User: What chemical problem does this site pose? The target is a protein from Bacteria candidate phyla containing a glutamyl-tRNA reductase dimerisation domain.

Target sequence: MTDTSIVTLRQKLEALIVRELEKGLAGDQITGERAHEIANIVLEAVPEDVTDSELVKIIPTLDDKASELAPVVYKILSERDELERTKQLGQLRGMIRSMQNG

Starting binder, 73 residues: MSLSESEKEEEEREREMLKKFLIFLKRARGDLEEMLEEIKKEKGEDAKEQEEEVKSDIEFINRLIKEAEEELA

Here is the predicted structure of the unmutated complex.
């Protein structure tokens, strides 16, 4: 059991897609028909039994399949970069403390 | 009342797309409900914010499901 992730990558992806559809529909940037098309694209690109390793490869391609998903792709990729940066900063802080005690 | 052949094909395509939309929404709702249960186990202001965001997402999905089911009826 890992405690490093509150949510799976697919859960995160689908939450962001739903939010993007909501924003687009509310702002009249996405028609109802286009929302249906986007959902179908996601179903075909992201199978029910997808693994996280497969999904990591699929996500960067989604904005090519539906340009409305570009904000979703960006958000996921930037959050993954941010998590890596935070981990690196924590390692640096540990090194600094060790030097102070050493 | 009678639809041309082209109009019948378009109407069937629209219904199939709407049915697929429902499949997506129900899958997304299940994923978000699992996500919500995990978030509820966390403490702190960030977890509370995430909880409210996910609840709002689920409410939105439920509205779209209702509208789609009414349209298919």
């Amino acid at each position: 059991m890992t405690d490093t992730s509150i949510v799976t990558l697919r859960q995160k992806l689908e939450a962001l897609i739903v939010r993007e559809l909501e924003k687009g529909l509310a702002g009249d940037q996405i028609t109802g028909e286009r929302a249906h098309e986007i959902a179908n694209i996601v179903l075909e690109a992201v199978p029910e039994d997808v693994t996280d390793s497969e999904l990591v490869k699929i996500i960067p391609t989604l904005d090519d399949k539906a340009s409305e998903l570009a904000p979703v792709v960006y958000k996921i990729l930037s959050e993954r970069d941010e998590l890596e940066r935070t981990k690196q900063l924590g390692q640096l802080r540990g090194m600094i403390r060790s030097m102070q005690n050493g | 009342m009678s639809l041309s052949e082209s109009e019948k094909e378009e109407e069937e395509r629209e219904r199939e797309m709407l049915k697929k939309f429902l499949i997506f929404l129900k899958r997304a709702r299940g994923d978000l409900e699992e996500m919500l249960e995990e978030i509820k186990k966390e403490k702190g202001e960030d977890a509370k914010e995430q909880e409210e965001e996910v609840k709002s997402d689920i409410e939105f999905i439920n509205r779209l499901i209702k509208e789609a089911e009414e349209e298919l009826a």

Expert: The site is mostly helical, with greasy side chains set among charged ones. A binder must cover the former without stranding the latter away from water. All structures and binding changes here are computed, and none is confirmed by measurement.

User: The first variant puts arginine in place of binder Met17, glutamate in place of Phe21 and glutamine in place of Glu34. Met17 touches target His36, Glu37 and Asn40, Phe21 touches Ala35, His36 and Ala39, and Glu34 hydrogen-bonds to Gln11. Is weaker binding predicted?

Expert: Yes, far weaker binding is predicted. Arg17 makes only a backbone hydrogen bond to target Asn40, Glu21 hydrogen-bonds to His36 but leaves both alanines, and Gln34 keeps its bond. Trading nonpolar cover for charge is the likely cost.

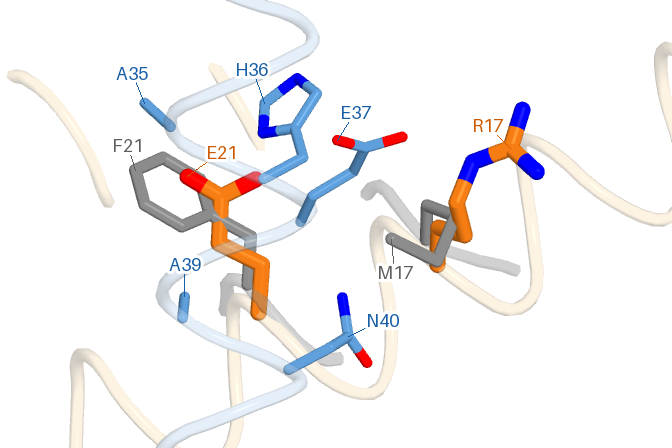
Glutamate in place of Phe21 and arginine in place of Met17 near target Ala35, His36, Glu37, Ala39 and Asn40, with old side chains gray, new ones orange and the target blue. These views use one predicted model apiece and draw its polar contacts as dashes; some don't hold up in repeat predictions, and the text doesn't count them.

User: Binder Phe24 sits among target Ile17, Val18, Ala39, Val42 and Leu43, and Phe60 against Val18 and Glu22. Do glutamine in place of Phe24, asparagine in place of Glu34 and threonine in place of Phe60 raise, lower or preserve predicted binding?

Expert: They lower predicted binding sharply, and no reliable pose emerges. A polar amide probably suits that greasy pocket poorly, though no edit is isolated.

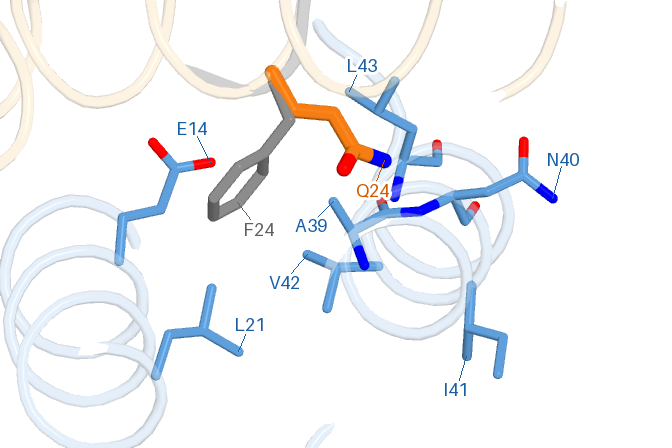
Glutamine in place of Phe24, laid onto the earlier pose, near target Leu21, Ala39, Val42 and Leu43.

User: Binder Arg13 pairs with target Glu33. Do histidine in place of Arg13 and tyrosine in place of Phe60 weaken or strengthen computed binding?

Expert: Neither; the prediction is steady. His13 finds no lasting partner, and Tyr60 touches only target Glu22. The salt bridge appears dispensable.

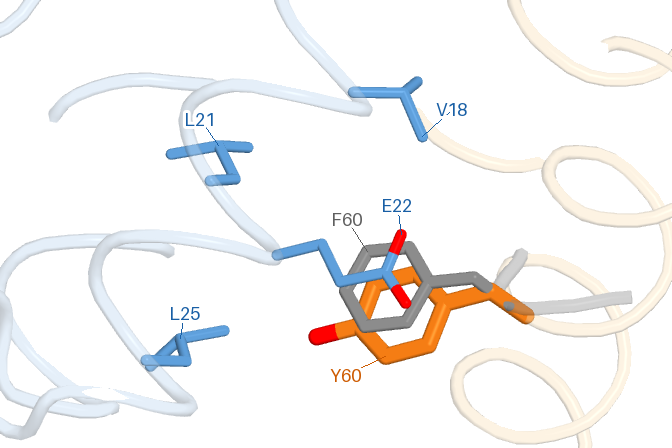
Tyrosine in place of Phe60 near target Val18, Leu21, Glu22 and Leu25.

User: Binder Glu42, in the loop, rests on target Ile6. With histidine in place of Glu42 and asparagine in place of Arg13, is weaker binding expected?

Expert: No, comparable binding is expected. Asn13 makes no stable contact, while His42 still meets target Ile6, a contact that seemingly needs no charge.

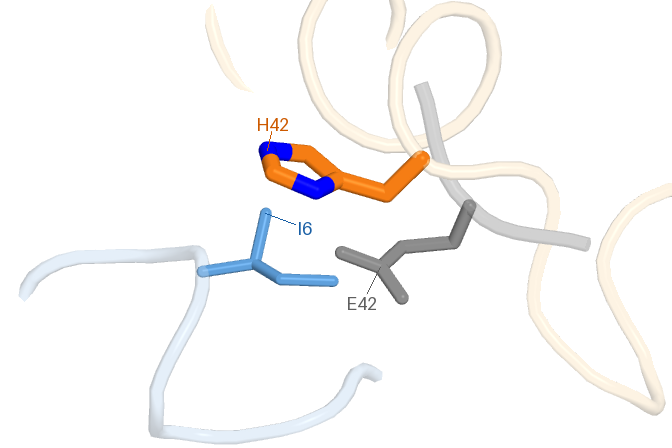
Histidine in place of Glu42 beside target Ile6.

User: Binder Asp57 pairs with target Arg19, close to Glu22. How do tryptophan in place of Asp57 and histidine in place of Phe60 affect modelled binding?

Expert: They lower it greatly in the prediction. Trp57 lies on target Ala15 and Leu16, while His60 hydrogen-bonds to Glu22 but leaves Val18. Target Arg19 loses its salt bridges to binder positions 53 and 57, so the bulky ring may displace the second helix.

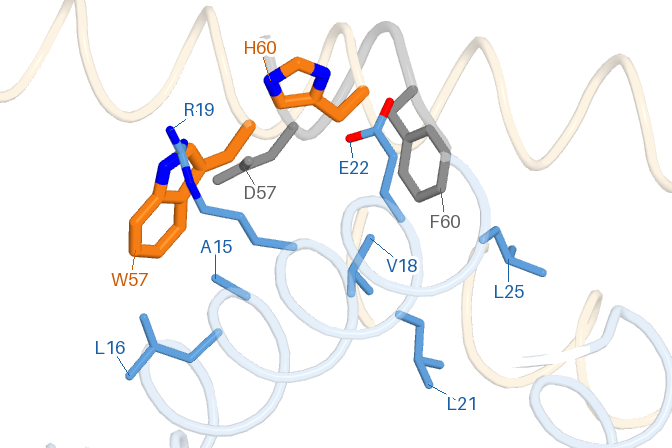
Tryptophan in place of Asp57 and histidine in place of Phe60 near target Ala15, Leu16, Arg19 and Glu22.

User: Binder Arg27, near target Arg10, bonds to Glu14 and the Val46 backbone. Do lysine in place of Arg27, asparagine in place of Glu34 and glycine in place of Phe60 weaken or strengthen predicted binding?

Expert: Neither, by prediction. Lys27 pairs with target Glu48 instead, while Asn34 and Gly60 only graze the target. A positive charge may suffice at 27; the contacts do not explain why losing the ring is tolerated.

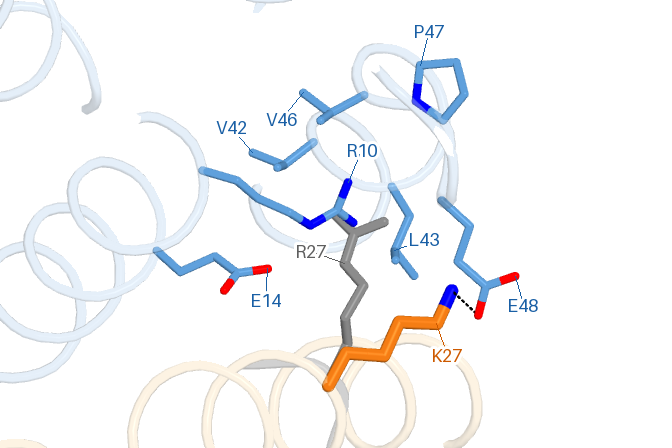
Lysine in place of Arg27 near target Arg10, Glu14, Val46 and Glu48.

User: Consider tryptophan in place of the pocket residue Phe24, with lysine in place of Glu38, which grazes target Ile6. Is weaker binding predicted?

Expert: No; better binding is predicted, and this variant becomes the running best. Trp24 keeps the pocket contacts, reaches target Leu21 and hydrogen-bonds to Glu14. Lys38 rests on Ile6 and bonds to Gln11. The larger ring plausibly fills the pocket while its NH serves the rim, but either edit could contribute.

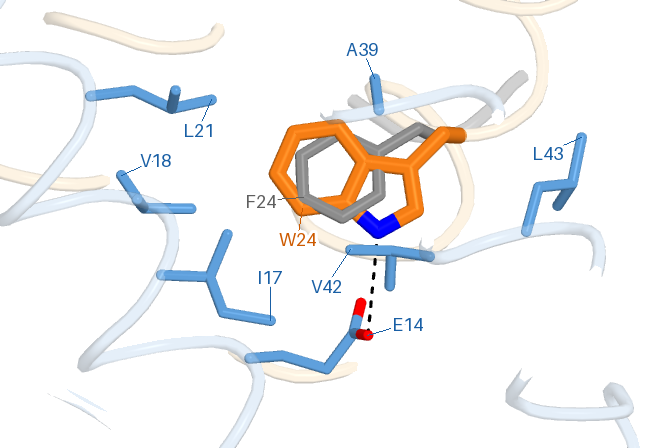
Tryptophan in place of Phe24 among target Glu14, Ile17, Val18, Leu21, Ala39, Val42 and Leu43.

User: Binder Arg13 now skims target Glu37, Lys20 touches Asn40 and pairs with Glu44, and Glu34 bonds to Gln11. What do alanine in place of Arg13, glutamine in place of Lys20 and aspartate in place of Glu34 do?

Expert: They preserve predicted binding. Ala13 has no partner, Gln20 still touches target Asn40, and Asp34 keeps its bond. The lost salt bridge probably adds little, since water competes for such charges.

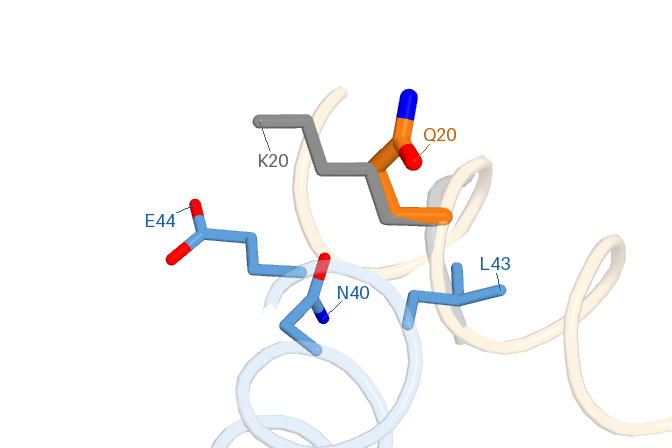
Glutamine in place of Lys20 near target Asn40, Leu43 and Glu44.

User: Binder Asp31 pairs with target Arg10 and touches Gln11, but sits near Glu14. Do leucine in place of Asp31 and alanine in place of Glu42, beside target Ile6, weaken or strengthen modelled binding?

Expert: Neither; computed binding holds. Leu31 lies against Arg10, Gln11 and Glu14, and Ala42 hardly reaches Ile6. Better packing and less repulsion may offset the lost salt bridge.

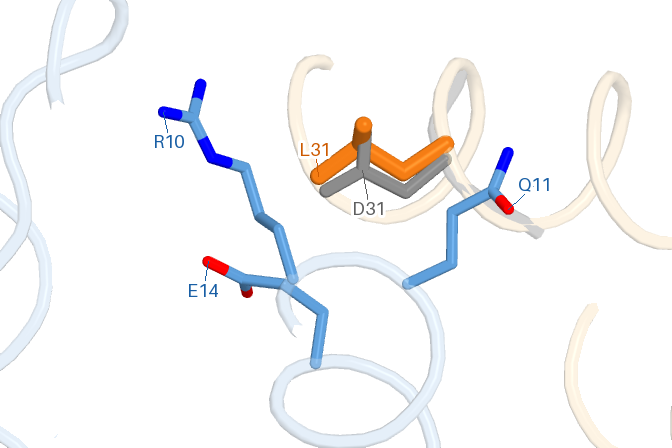
Leucine in place of Asp31 against target Arg10, Gln11 and Glu14.

User: Binder Met17 lies on target His36 and Glu37, and Ile61 and Phe60 both touch Val18. With threonine in place of Met17, asparagine in place of Phe60 and methionine in place of Ile61, is weaker binding expected?

Expert: Yes, much weaker binding is expected. Thr17 reaches only target His36, Asn60 bonds to Glu22 but leaves Val18, and Met61 stays on Val18. Binder Trp24 and Arg27 both lose their bonds to target Glu14, suggesting a wider shift.

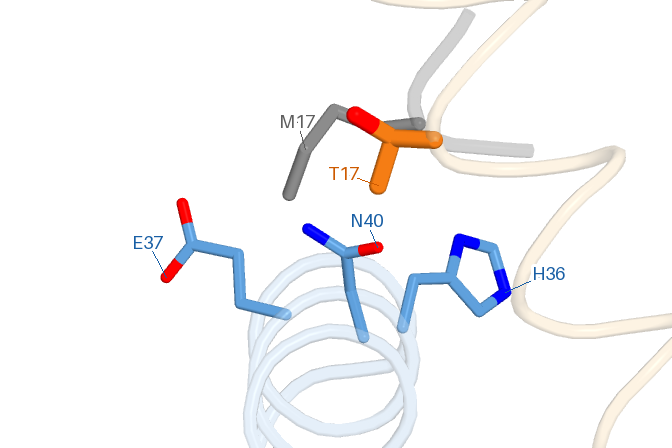
Threonine in place of Met17 near target His36, Glu37 and Asn40.

User: Binder Phe21 covers target His36 and Ala39, while Arg63 now lacks a steady partner. Do tyrosine in place of Phe21 and methionine in place of Arg63 raise, lower or preserve computed binding?

Expert: They preserve it in the model. Tyr21 covers the same residues plus target Ala35, and Met63 stays free. Either ring apparently fits this patch.

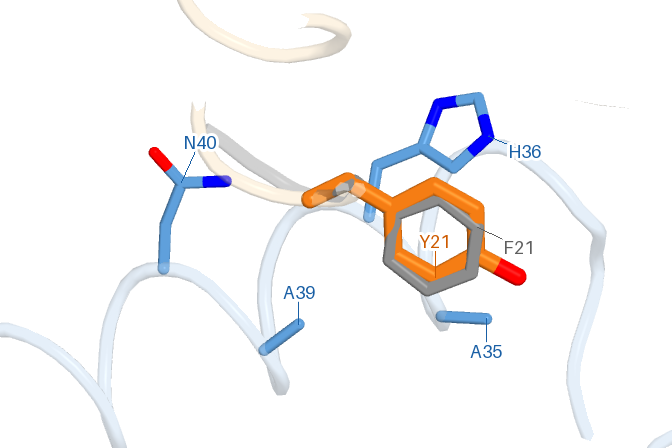
Tyrosine in place of Phe21 near target Ala35, His36 and Ala39.

User: Binder Glu42 touches target Ile6 near Asp3, and Asp46 bonds to the Met1 backbone. Is phenylalanine in place of both Glu42 and Asp46 expected to weaken or strengthen binding?

Expert: Neither is predicted. Phe42 rests on target Ile6, and Phe46 has no lasting contact. The target's N-terminal stretch may be too mobile to reward either.

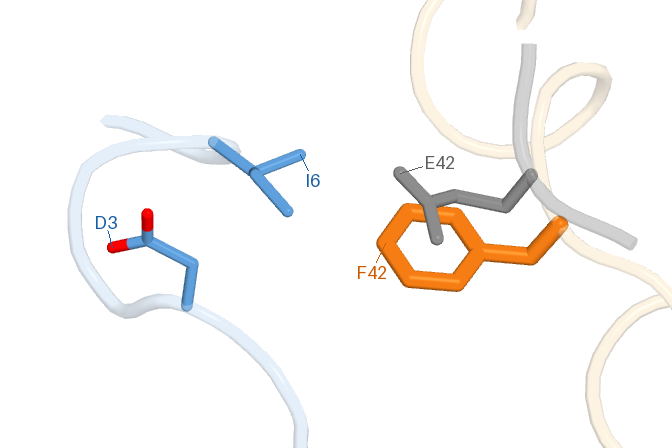
Phenylalanine in place of Glu42 near target Asp3 and Ile6.

User: Binder Asp31 and Asp57 each pair with a target arginine near a glutamate, and Val54 brushes target Arg19. With phenylalanine in place of Asp31, threonine in place of Val54 and leucine in place of Asp57, is weaker binding predicted?

Expert: No, stronger binding is predicted, making this the running best. Phe31 lies on target Arg10 and Glu14, Leu57 covers Val18 and Arg19, and Thr54 makes no steady contact. Long charged side chains offer carbon stems to pack against, and removing the aspartates probably relieves repulsion, though the credit cannot be divided.

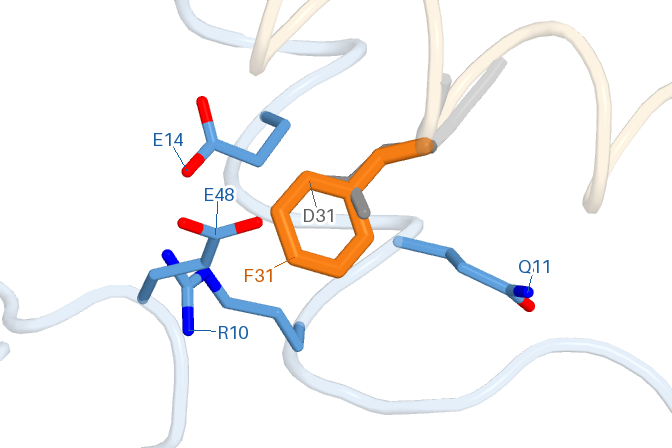
Phenylalanine in place of Asp31 near target Arg10, Gln11 and Glu14.

User: Binder Leu18 grazes target His36, Arg27 engages Glu14, Val46 and Glu48, and Phe60 now also reaches Leu25. What do isoleucine in place of Leu18, glutamate in place of Arg27 and histidine in place of Phe60 do?

Expert: They lower predicted binding steeply, leaving no trustworthy pose. Glu27 would face target Glu14 and Glu48, so repulsion is a plausible contributor.

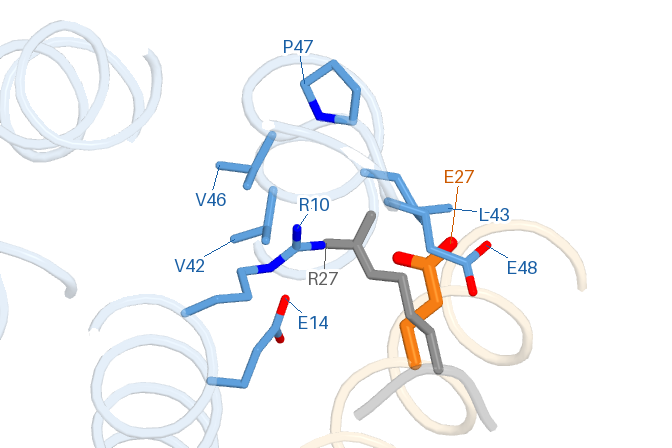
Glutamate in place of Arg27, laid onto the earlier pose, near target Arg10, Glu14, Val46 and Glu48.

User: Binder Lys20 touches target Asn40, and Gln50 touches Thr2 and bonds to the Met1 backbone. Do histidine in place of Lys20, glutamate in place of Gln50 and tryptophan in place of Phe60 weaken or strengthen predicted binding?

Expert: They weaken it, as modelled. His20 bonds to target Asn40 and Trp60 adds Leu21, but Glu50 loses Met1 and only skims Thr2. That loss may matter, though the contacts give no clear cause.

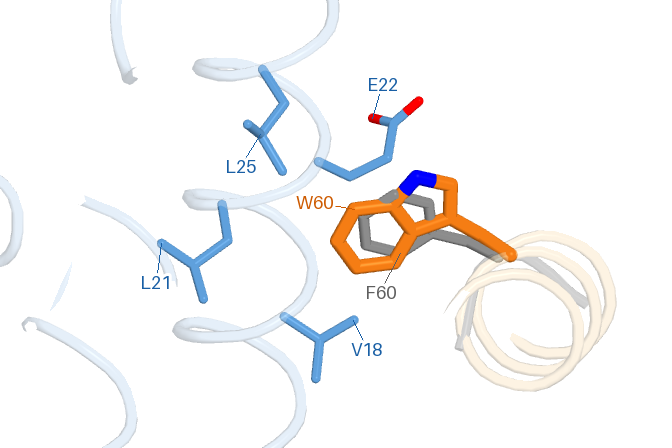
Tryptophan in place of Phe60 near target Val18, Leu21, Glu22 and Leu25.

User: Binder Lys38 bonds to target Gln11, and Met17 and Arg27 hold their earlier contacts. With asparagine in place of Met17, tyrosine in place of Arg27 and leucine in place of Lys38, is weaker binding expected?

Expert: Yes, far weaker binding is expected, with no dependable pose. Losing the methionine's packing, the arginine's charge and the lysine's bond together is probably too much.

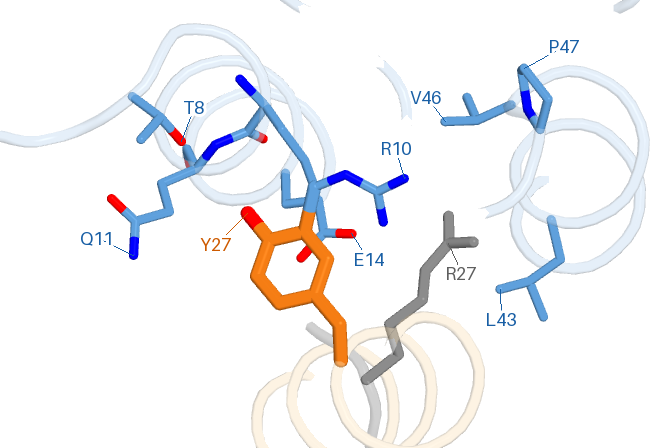
Tyrosine in place of Arg27 near target Arg10, Gln11, Glu14 and Val46.

User: Which design is best overall, and what does this target want?

Expert: The best carries Trp24, Phe31, Lys38, Thr54 and Leu57. It has a confidently modelled interface and is predicted to bind far better than the start.

Final sequence: MSLSESEKEEEEREREMLKKFLIWLKRARGFLEEMLEKIKKEKGEDAKEQEEETKSLIEFINRLIKEAEEELA

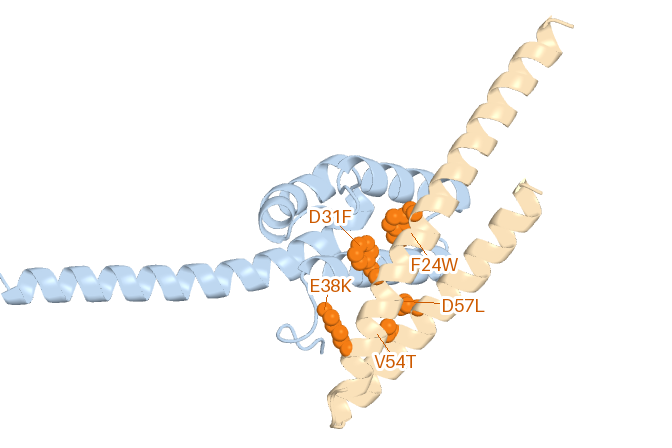
The final complex, with the target pale blue, the binder pale orange and the changed side chains as orange spheres.

The predictions favor a large aromatic at binder position 24, in the pocket around target Val18, Ala39 and Leu43, flanked by methionine at 17, an aromatic at 21 and a positive charge at 27. They also favor phenylalanine at 31 and leucine at 57, lying along target Arg10 and Arg19, and lysine at 38 beside Gln11, though each arrives with other edits. Binder positions 13, 34 and 42 are permissive. Position 60 is ambiguous: phenylalanine covers target Val18 and Leu25, yet variants with tyrosine or glycine hold steady.

Judging from combined edits, the predictions disfavor polar replacements at 17 and 24, glutamate at 21 or 27, tyrosine at 27, tryptophan at 57 and histidine at 60.